# Shaping a minibinder for a bacterial T9SS type A sorting domain-containing protein

Target sequence: NDKESRLSVYPSFVDHEVNIKGIPQTDSPTKIYIFNSSGEVLYIKEVYDNKQITVDCSGFNAGVYFVKVVSGNISMSERFIKK

Starting minibinder: SLRAKQQMKVLKQLIKVMKKSAKQVDGADIKEAFKESAKRSKQIIKEIAEGGDEEDVNDWITGILQDVNGAKKYASKKNKKKLEKLAKKLKKLQ

Modelled complex:
């Protein structure tokens, strides 16, 4: 349990789509952000369940991206590489 | 099952190549991406060993194949060939 990250972002080397799994289940809505290394936010979604999300990254420039998930007191992040 | 044992064997070999590539590449984010791919491969091996749902395992393996397709571009020429060979074996086992 608490020794491993629950947020799973895969694949780590993205061609077209990134999958976001392990979204925490809380009483609060969950906000999902994807931003580039410059801090520009490219994706925002608010969800009310913990189902897996697939994001189309075909329009993203090559580079490093960060997924941030915020739900109640929980904040988690992971990175992926867009080709 | 024989298929499950073969899947675990190939995944173990993929982990070794991913970890070796992580040591050889420049850039902290790329190194971490190789390590994350290895970590997910280890989790799949655990799931197969525990009798995990076959459809779920196939979906997770498809994710690893996507990782190999992206990761090989950053690997050495030698490790790229190894990754491609292992990915071909793994795809045949789906």
């Amino acid at each position: 349990n608490d020794k491993e990250s629950r947020l799973s972002v895969y694949p780590s080397f993205v061609d077209h789509e990134v999958n976001i799994k392990g979204i925490p289940q809380t009483d609060s809505p969950t906000k999902i952000y994807i931003f580039n290394s410059s801090g520009e936010v490219l994706y925002i979604k608010e969800v009310y369940d913990n189902k897996q999300i697939t994001v189309d990254c075909s329009g993203f420039n090559a580079g490093v991206y960060f997924v941030k998930v915020v739900s109640g007191n929980i904040s988690m992040s992971e990175r992926f590489i867009k080709k | 099952s024989l298929r499950a044992k073969q899947q675990m064997k190939v995944l173990k070999q993929l982990i070794k190549v991913m970890k070796k590539s992580a040591k050889q590449v420049d850039g902290a984010d790329i190194k971490e991406a190789f390590k994350e791919s290895a970590k997910r491969s280890k989790q799949i091996i655990k799931e197969i060993a525990e009798g995990g749902d076959e459809e779920d395992v196939n979906d997770w393996i498809t994710g690893i194949l996507q990782d190999v397709n992206g990761a090989k571009k950053y690997a050495s020429k030698k490790n790229k060939k190894k990754l491609e060979k292992l990915a071909k074996k793994l795809k045949k086992l789906q």

All structures and binding effects described here come from computation, not from laboratory measurement.

## Helix 3 beside the target's Pro11 and Phe13

Would Gly70Asp make the binder a stronger or a weaker candidate? Weaker, the prediction says. Gly70, in helix 3, only grazes the target's Phe13, and with aspartate no reliable binding arrangement emerges. A charged group may be unwelcome so near that aromatic ring. The starting sequence remains the working design.

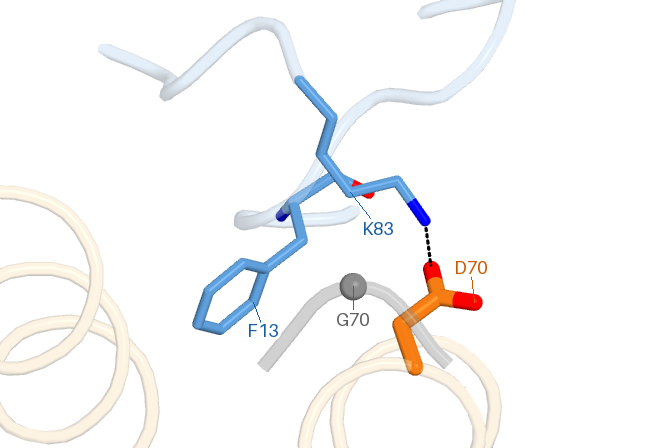
Gly70Asp, with the old residue in gray, the new one in orange and the target's Phe13 and Lys83 in blue. Only one of the repeated predictions is pictured each time, with dashes for its possible hydrogen bonds; the description keeps to bonds found in a majority of the models.

How is Ala71Leu expected to bind relative to the working design? Far better, and the substitution is carried forward. Both side chains rest against the target's Phe13, but the larger leucine probably covers the ring more fully. Helix 2 adjusts too: Ile30 meets Phe13, while Glu32 and Glu36 form salt bridges with the target's Arg79. In exchange, Asp29 and Phe34 stop packing against the target's Val64 and Phe13, respectively, and Arg40 loses its hydrogen bond to the target's Ser12.

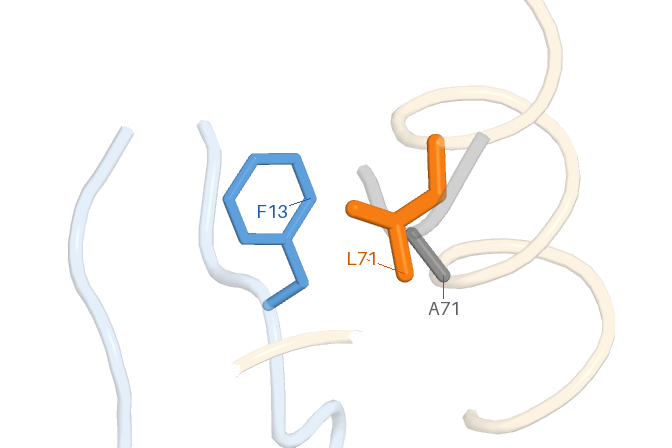
Ala71Leu beside the target's Phe13.

Does Gln66Leu help or harm predicted binding? Neither, really, so glutamine stays. Either residue lies against the target's Pro11, and with leucine the binder's Arg40 also touches the target's Ser12. Glutamine's methylene groups may already supply all the nonpolar surface this proline can use.

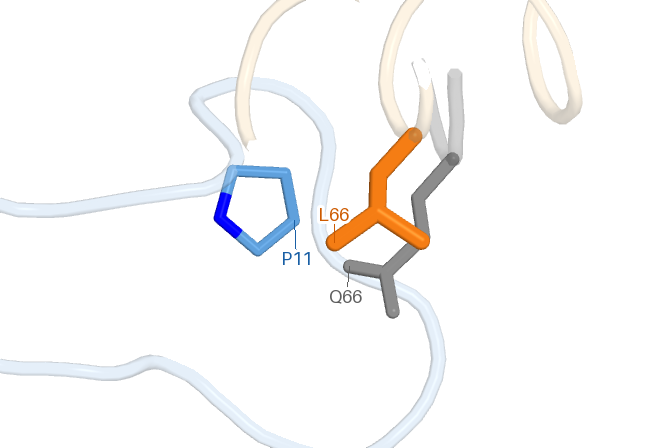
Gln66Leu beside the target's Pro11.

## Across the target's strands and Ser12 loop

Should Lys39Arg be considered a downgrade? No, it is computed to be a lateral move, and lysine stays. On helix 2, Lys39 hardly reaches the target's Glu78, whereas arginine forms a salt bridge with it. The attraction may only just repay the cost of taking water away from both charges.

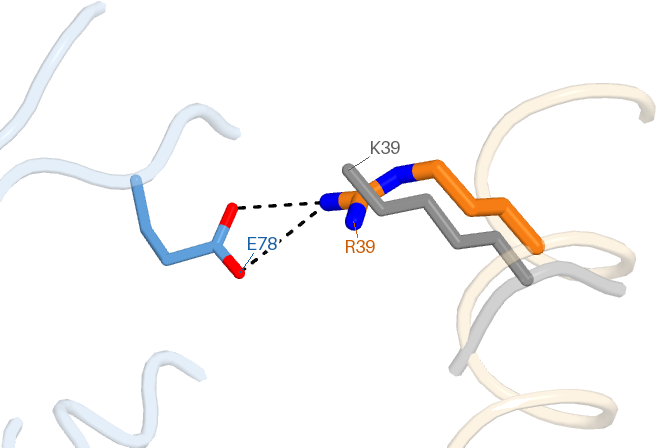
Lys39Arg with the target's Glu78.

Is Asp67Lys a stronger or a weaker candidate? Far weaker in the prediction, and it is set aside. From helix 3, Asp67 hydrogen-bonds to the backbone of the target's Ser12 and Phe13 and to the serine's side chain. With lysine, the binder cannot be placed with confidence. A carboxylate can accept hydrogen bonds from backbone NH groups and lysine's ammonium cannot, which likely explains the loss.

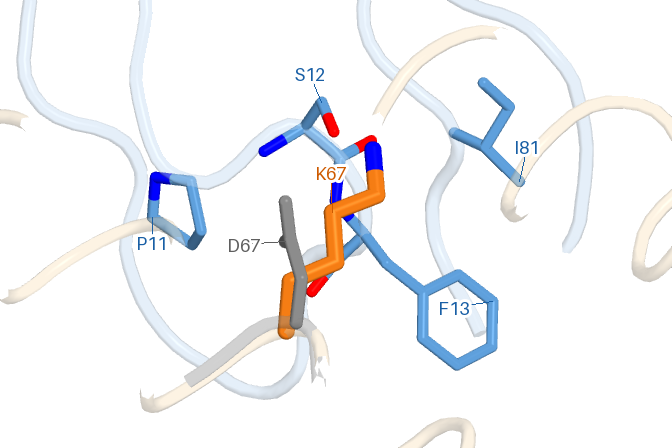
Asp67Lys laid onto the earlier design's pose, with the target's Pro11, Ser12, Phe13 and Ile81.

What is the expected outcome of Gly63Phe in the binder? Binding is likely impaired, so glycine stays. This helix 3 glycine skims the target's Tyr10 and Pro11, while phenylalanine presses against Ser8 and Tyr10. The binder's Asp59, Gln66 and Ala33 lose their packing against the target's Tyr10, Pro11 and Ile81, respectively, although its Asp29 and Arg40 gain contacts. The ring may nudge the helices out of position.

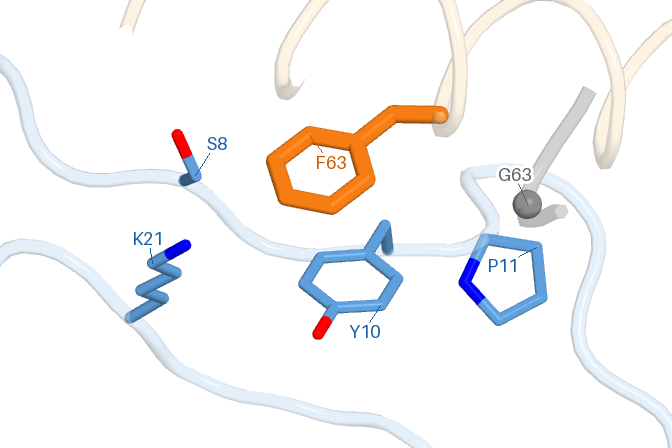
Gly63Phe with the target's Ser8, Tyr10, Pro11 and Lys21.

Does Asp56Arg help or harm? Neither, as modelled, and it is not kept. Asp56, on helix 3, forms a salt bridge with the target's Lys21. Arginine gives that up for a faint touch on the target's Arg6 and Ser8, and the binder's Ala33 leaves the target's Ile81. This particular bridge appears dispensable.

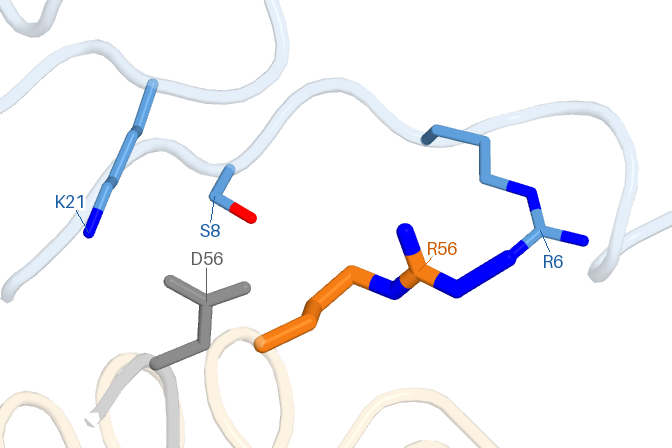
Asp56Arg with the target's Arg6, Ser8 and Lys21.

Is Asp59Tyr a downgrade from the working design? Yes, a predicted downgrade, so aspartate stays. Asp59, one turn along helix 3, leans on the target's Tyr10 and pairs with its Lys21. Tyrosine touches both but cannot form the salt bridge, suggesting that charge matters more here than added surface.

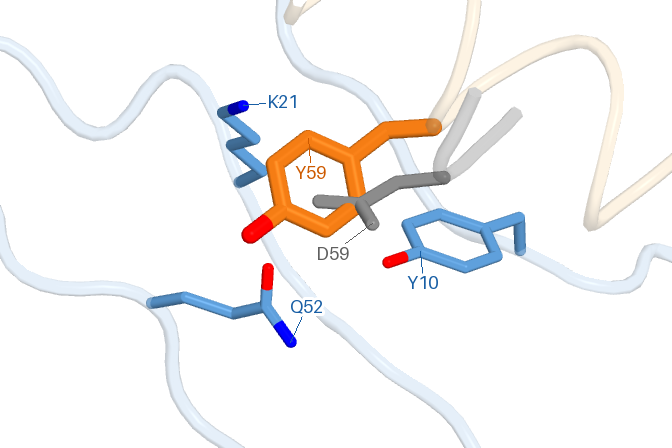
Asp59Tyr with the target's Tyr10, Lys21 and Gln52.

Would Asp29Ile bind more strongly or more weakly? More strongly, by prediction, and it joins Leu71 in the working design. Asp29, on helix 2, only brushes the target's Gly63, Val64 and Ile81. Isoleucine settles against that glycine, and the binder's Arg40 gains packing with the target's Glu78. A nonpolar side chain probably suits this uncharged patch better than a carboxylate does.

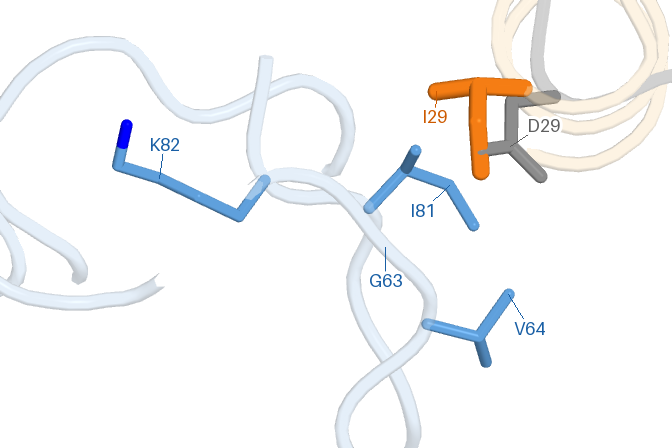
Asp29Ile with the target's Gly63, Val64, Ile81 and Lys82.

How is Asp67Phe expected to compare? It comes out far worse, and Asp67 stays. The phenyl ring cannot replace aspartate's hydrogen bonds to the target's Ser12 and Phe13, and no dependable model of the complex results. Taken with the lysine design, this suggests that the loop needs a compact hydrogen-bond acceptor.

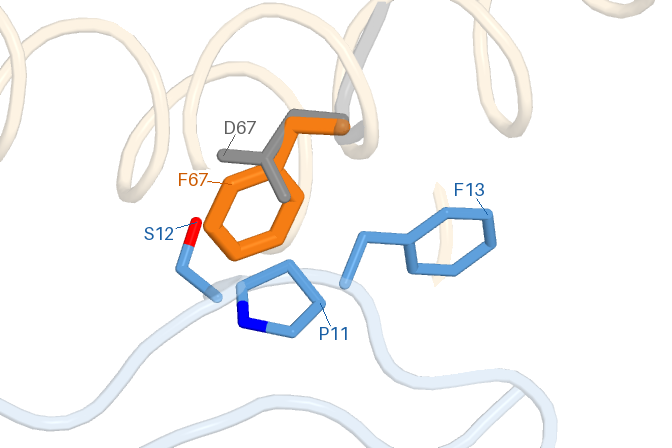
Asp67Phe laid onto the earlier design's pose, with the target's Pro11, Ser12 and Phe13.

Does Trp60Glu help or harm predicted binding? It helps, and it is carried forward. Trp60, on helix 3, hydrogen-bonds to the target's Ser8 and lies against Ser8 and Tyr10. Glutamate keeps a hydrogen bond to the serine and contact with the tyrosine, and adds a salt bridge with the target's Arg6. At the target's Glu78, the binder's Gln43 gains a hydrogen bond while its Arg40 loses packing. The new polar contacts plausibly outweigh the lost aromatic bulk.

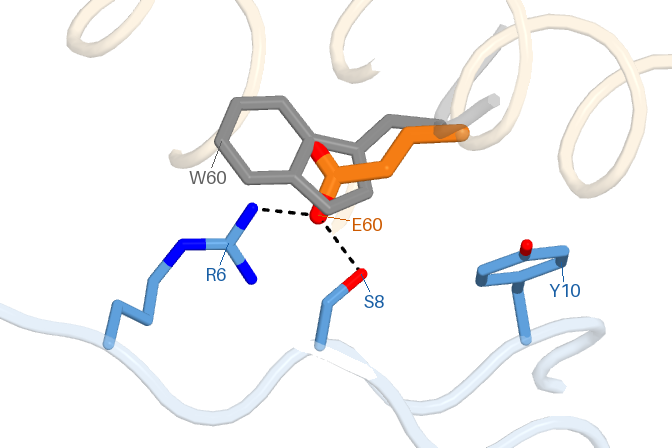
Trp60Glu with the target's Arg6, Ser8 and Tyr10.

## Around the target's Glu78, Arg79, Tyr10 and Pro11

Should Glu32Ala count as a step down? No, it is a sideways step in the prediction, and it is not adopted. Helix 2 trades Glu32's salt bridge with the target's Arg79 for alanine's contact with the target's Ile81. The two may roughly balance.

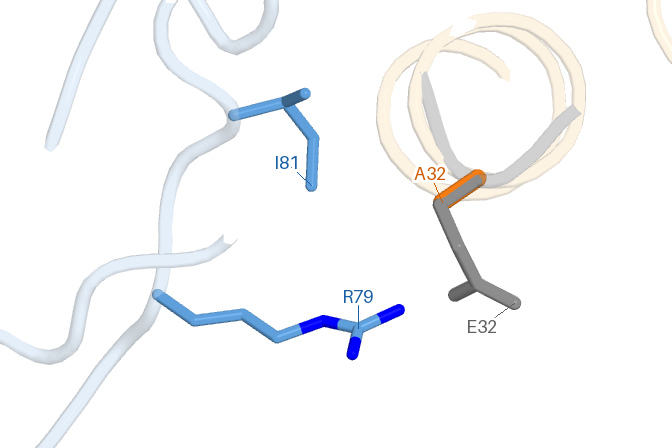
Glu32Ala with the target's Arg79 and Ile81.

Does Gly63Ala make the binder a stronger or a weaker candidate? Much weaker, as computed, so glycine is retained. The methyl group bears on the target's Tyr10 and Pro11, which glycine scarcely touches, and the binder's Asp59 and Gln66 lose their packing against those residues. Phenylalanine displaces the same contacts, so close approach seems to require glycine. The contacts do not explain why the smaller alanine brings the larger drop.

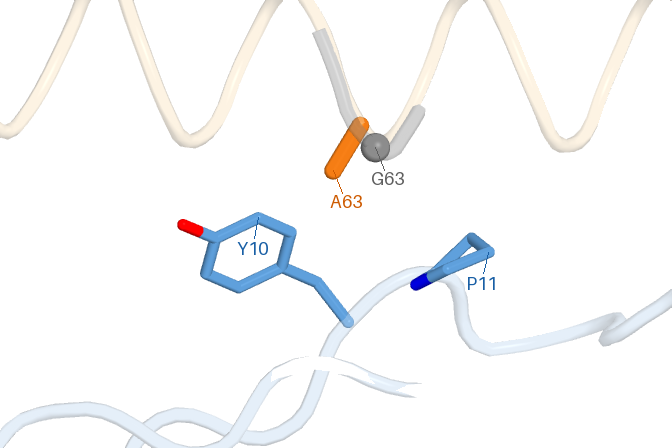
Gly63Ala beside the target's Tyr10 and Pro11.

What is expected of Lys39Arg now that Ile29 and Glu60 are present? Binding is likely comparable, and lysine again stays. Lys39 by now has its own salt bridge with the target's Glu78, which arginine reproduces. The binder's Glu60 loses its bridge to the target's Arg6 at no evident cost, so that bridge alone may not explain Glu60's benefit.

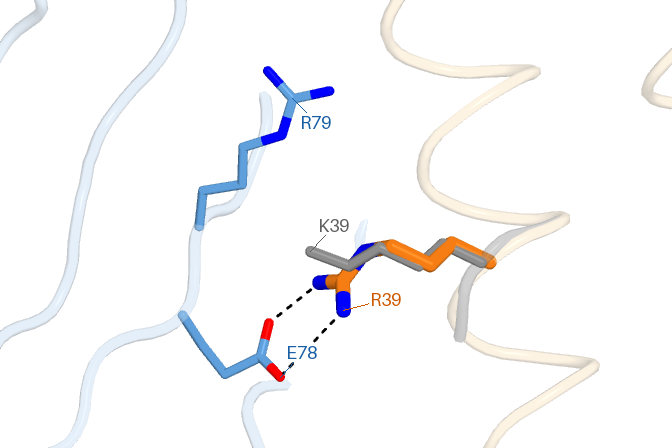
Lys39Arg with the target's Glu78 and Arg79.

Is Gln66Trp a help or a hindrance? Neither, according to the prediction, and the working design stands. Tryptophan keeps glutamine's contact with the target's Pro11 and extends to Tyr10. Meanwhile, at the target's Glu78, the binder's Arg40 gains packing and its Gln43 loses a hydrogen bond. Gains and losses may cancel.

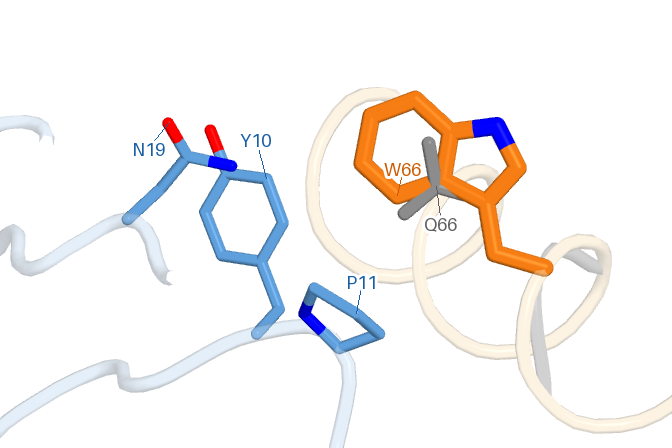
Gln66Trp with the target's Tyr10, Pro11 and Asn19.

Would Gln66Met be a downgrade? No, its modelled binding is essentially level, and glutamine remains. Methionine sits against the target's Pro11, as glutamine, leucine and tryptophan do. This position appears tolerant, with no reward for extra hydrophobicity.

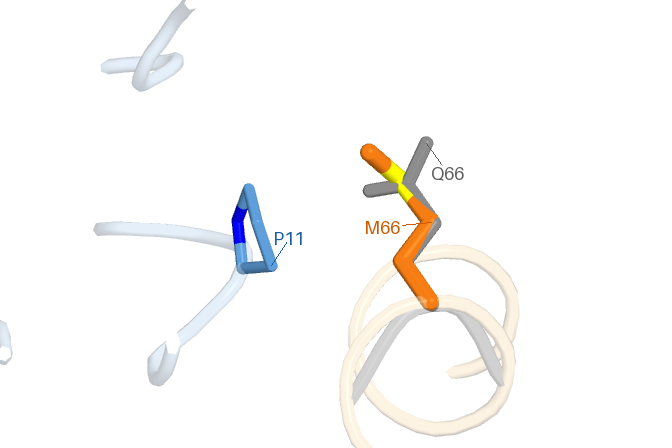
Gln66Met beside the target's Pro11.

Is the Glu32Gln design stronger or weaker? Neither; it is predicted to be equivalent, and glutamate stays. Like alanine, glutamine gives up the salt bridge with the target's Arg79 and touches its Ile81. The target's Arg6 also switches partners, from the binder's Glu60 to its Glu50. A charge at binder position 32 seems optional.

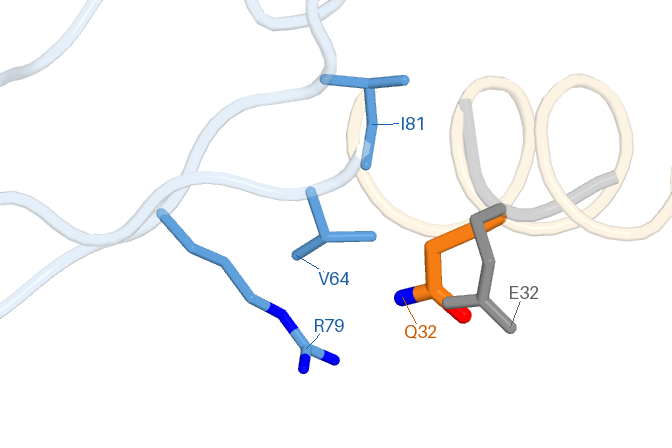
Glu32Gln with the target's Val64, Arg79 and Ile81.

## The whole interface

The best design overall combines Asp29Ile, Trp60Glu and Ala71Leu. It is predicted to bind far better than the start, and its interface is modelled with confidence.

Final sequence: SLRAKQQMKVLKQLIKVMKKSAKQVDGAIIKEAFKESAKRSKQIIKEIAEGGDEEDVNDEITGILQDVNGLKKYASKKNKKKLEKLAKKLKKLQ

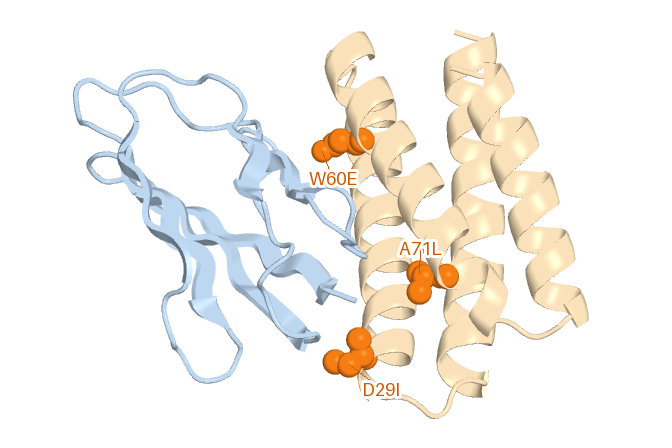
The final complex, with the target in pale blue, the binder in pale orange and the side chains that differ from the start as orange spheres.

What, then, does this target want from a binder? The predictions favor a close fit around its Tyr10 to Phe13 segment. On the binder, that means aspartate at 67 to hydrogen-bond with the loop backbone, glycine at 63 to leave room, and leucine at 71 to cover Phe13 alongside Ile30 and Ala33.

Around this core, they favor a nonpolar isoleucine at binder position 29 and acidic side chains at 59 and 60, facing the target's Lys21 and Arg6. Binder positions 32, 39, 56 and 66 tolerate the substitutions tried, so a contact gained or lost need not change predicted binding. They disfavor adding a side chain at 63, even a methyl group, and placing lysine or phenylalanine at 67, tyrosine at 59 or aspartate at 70.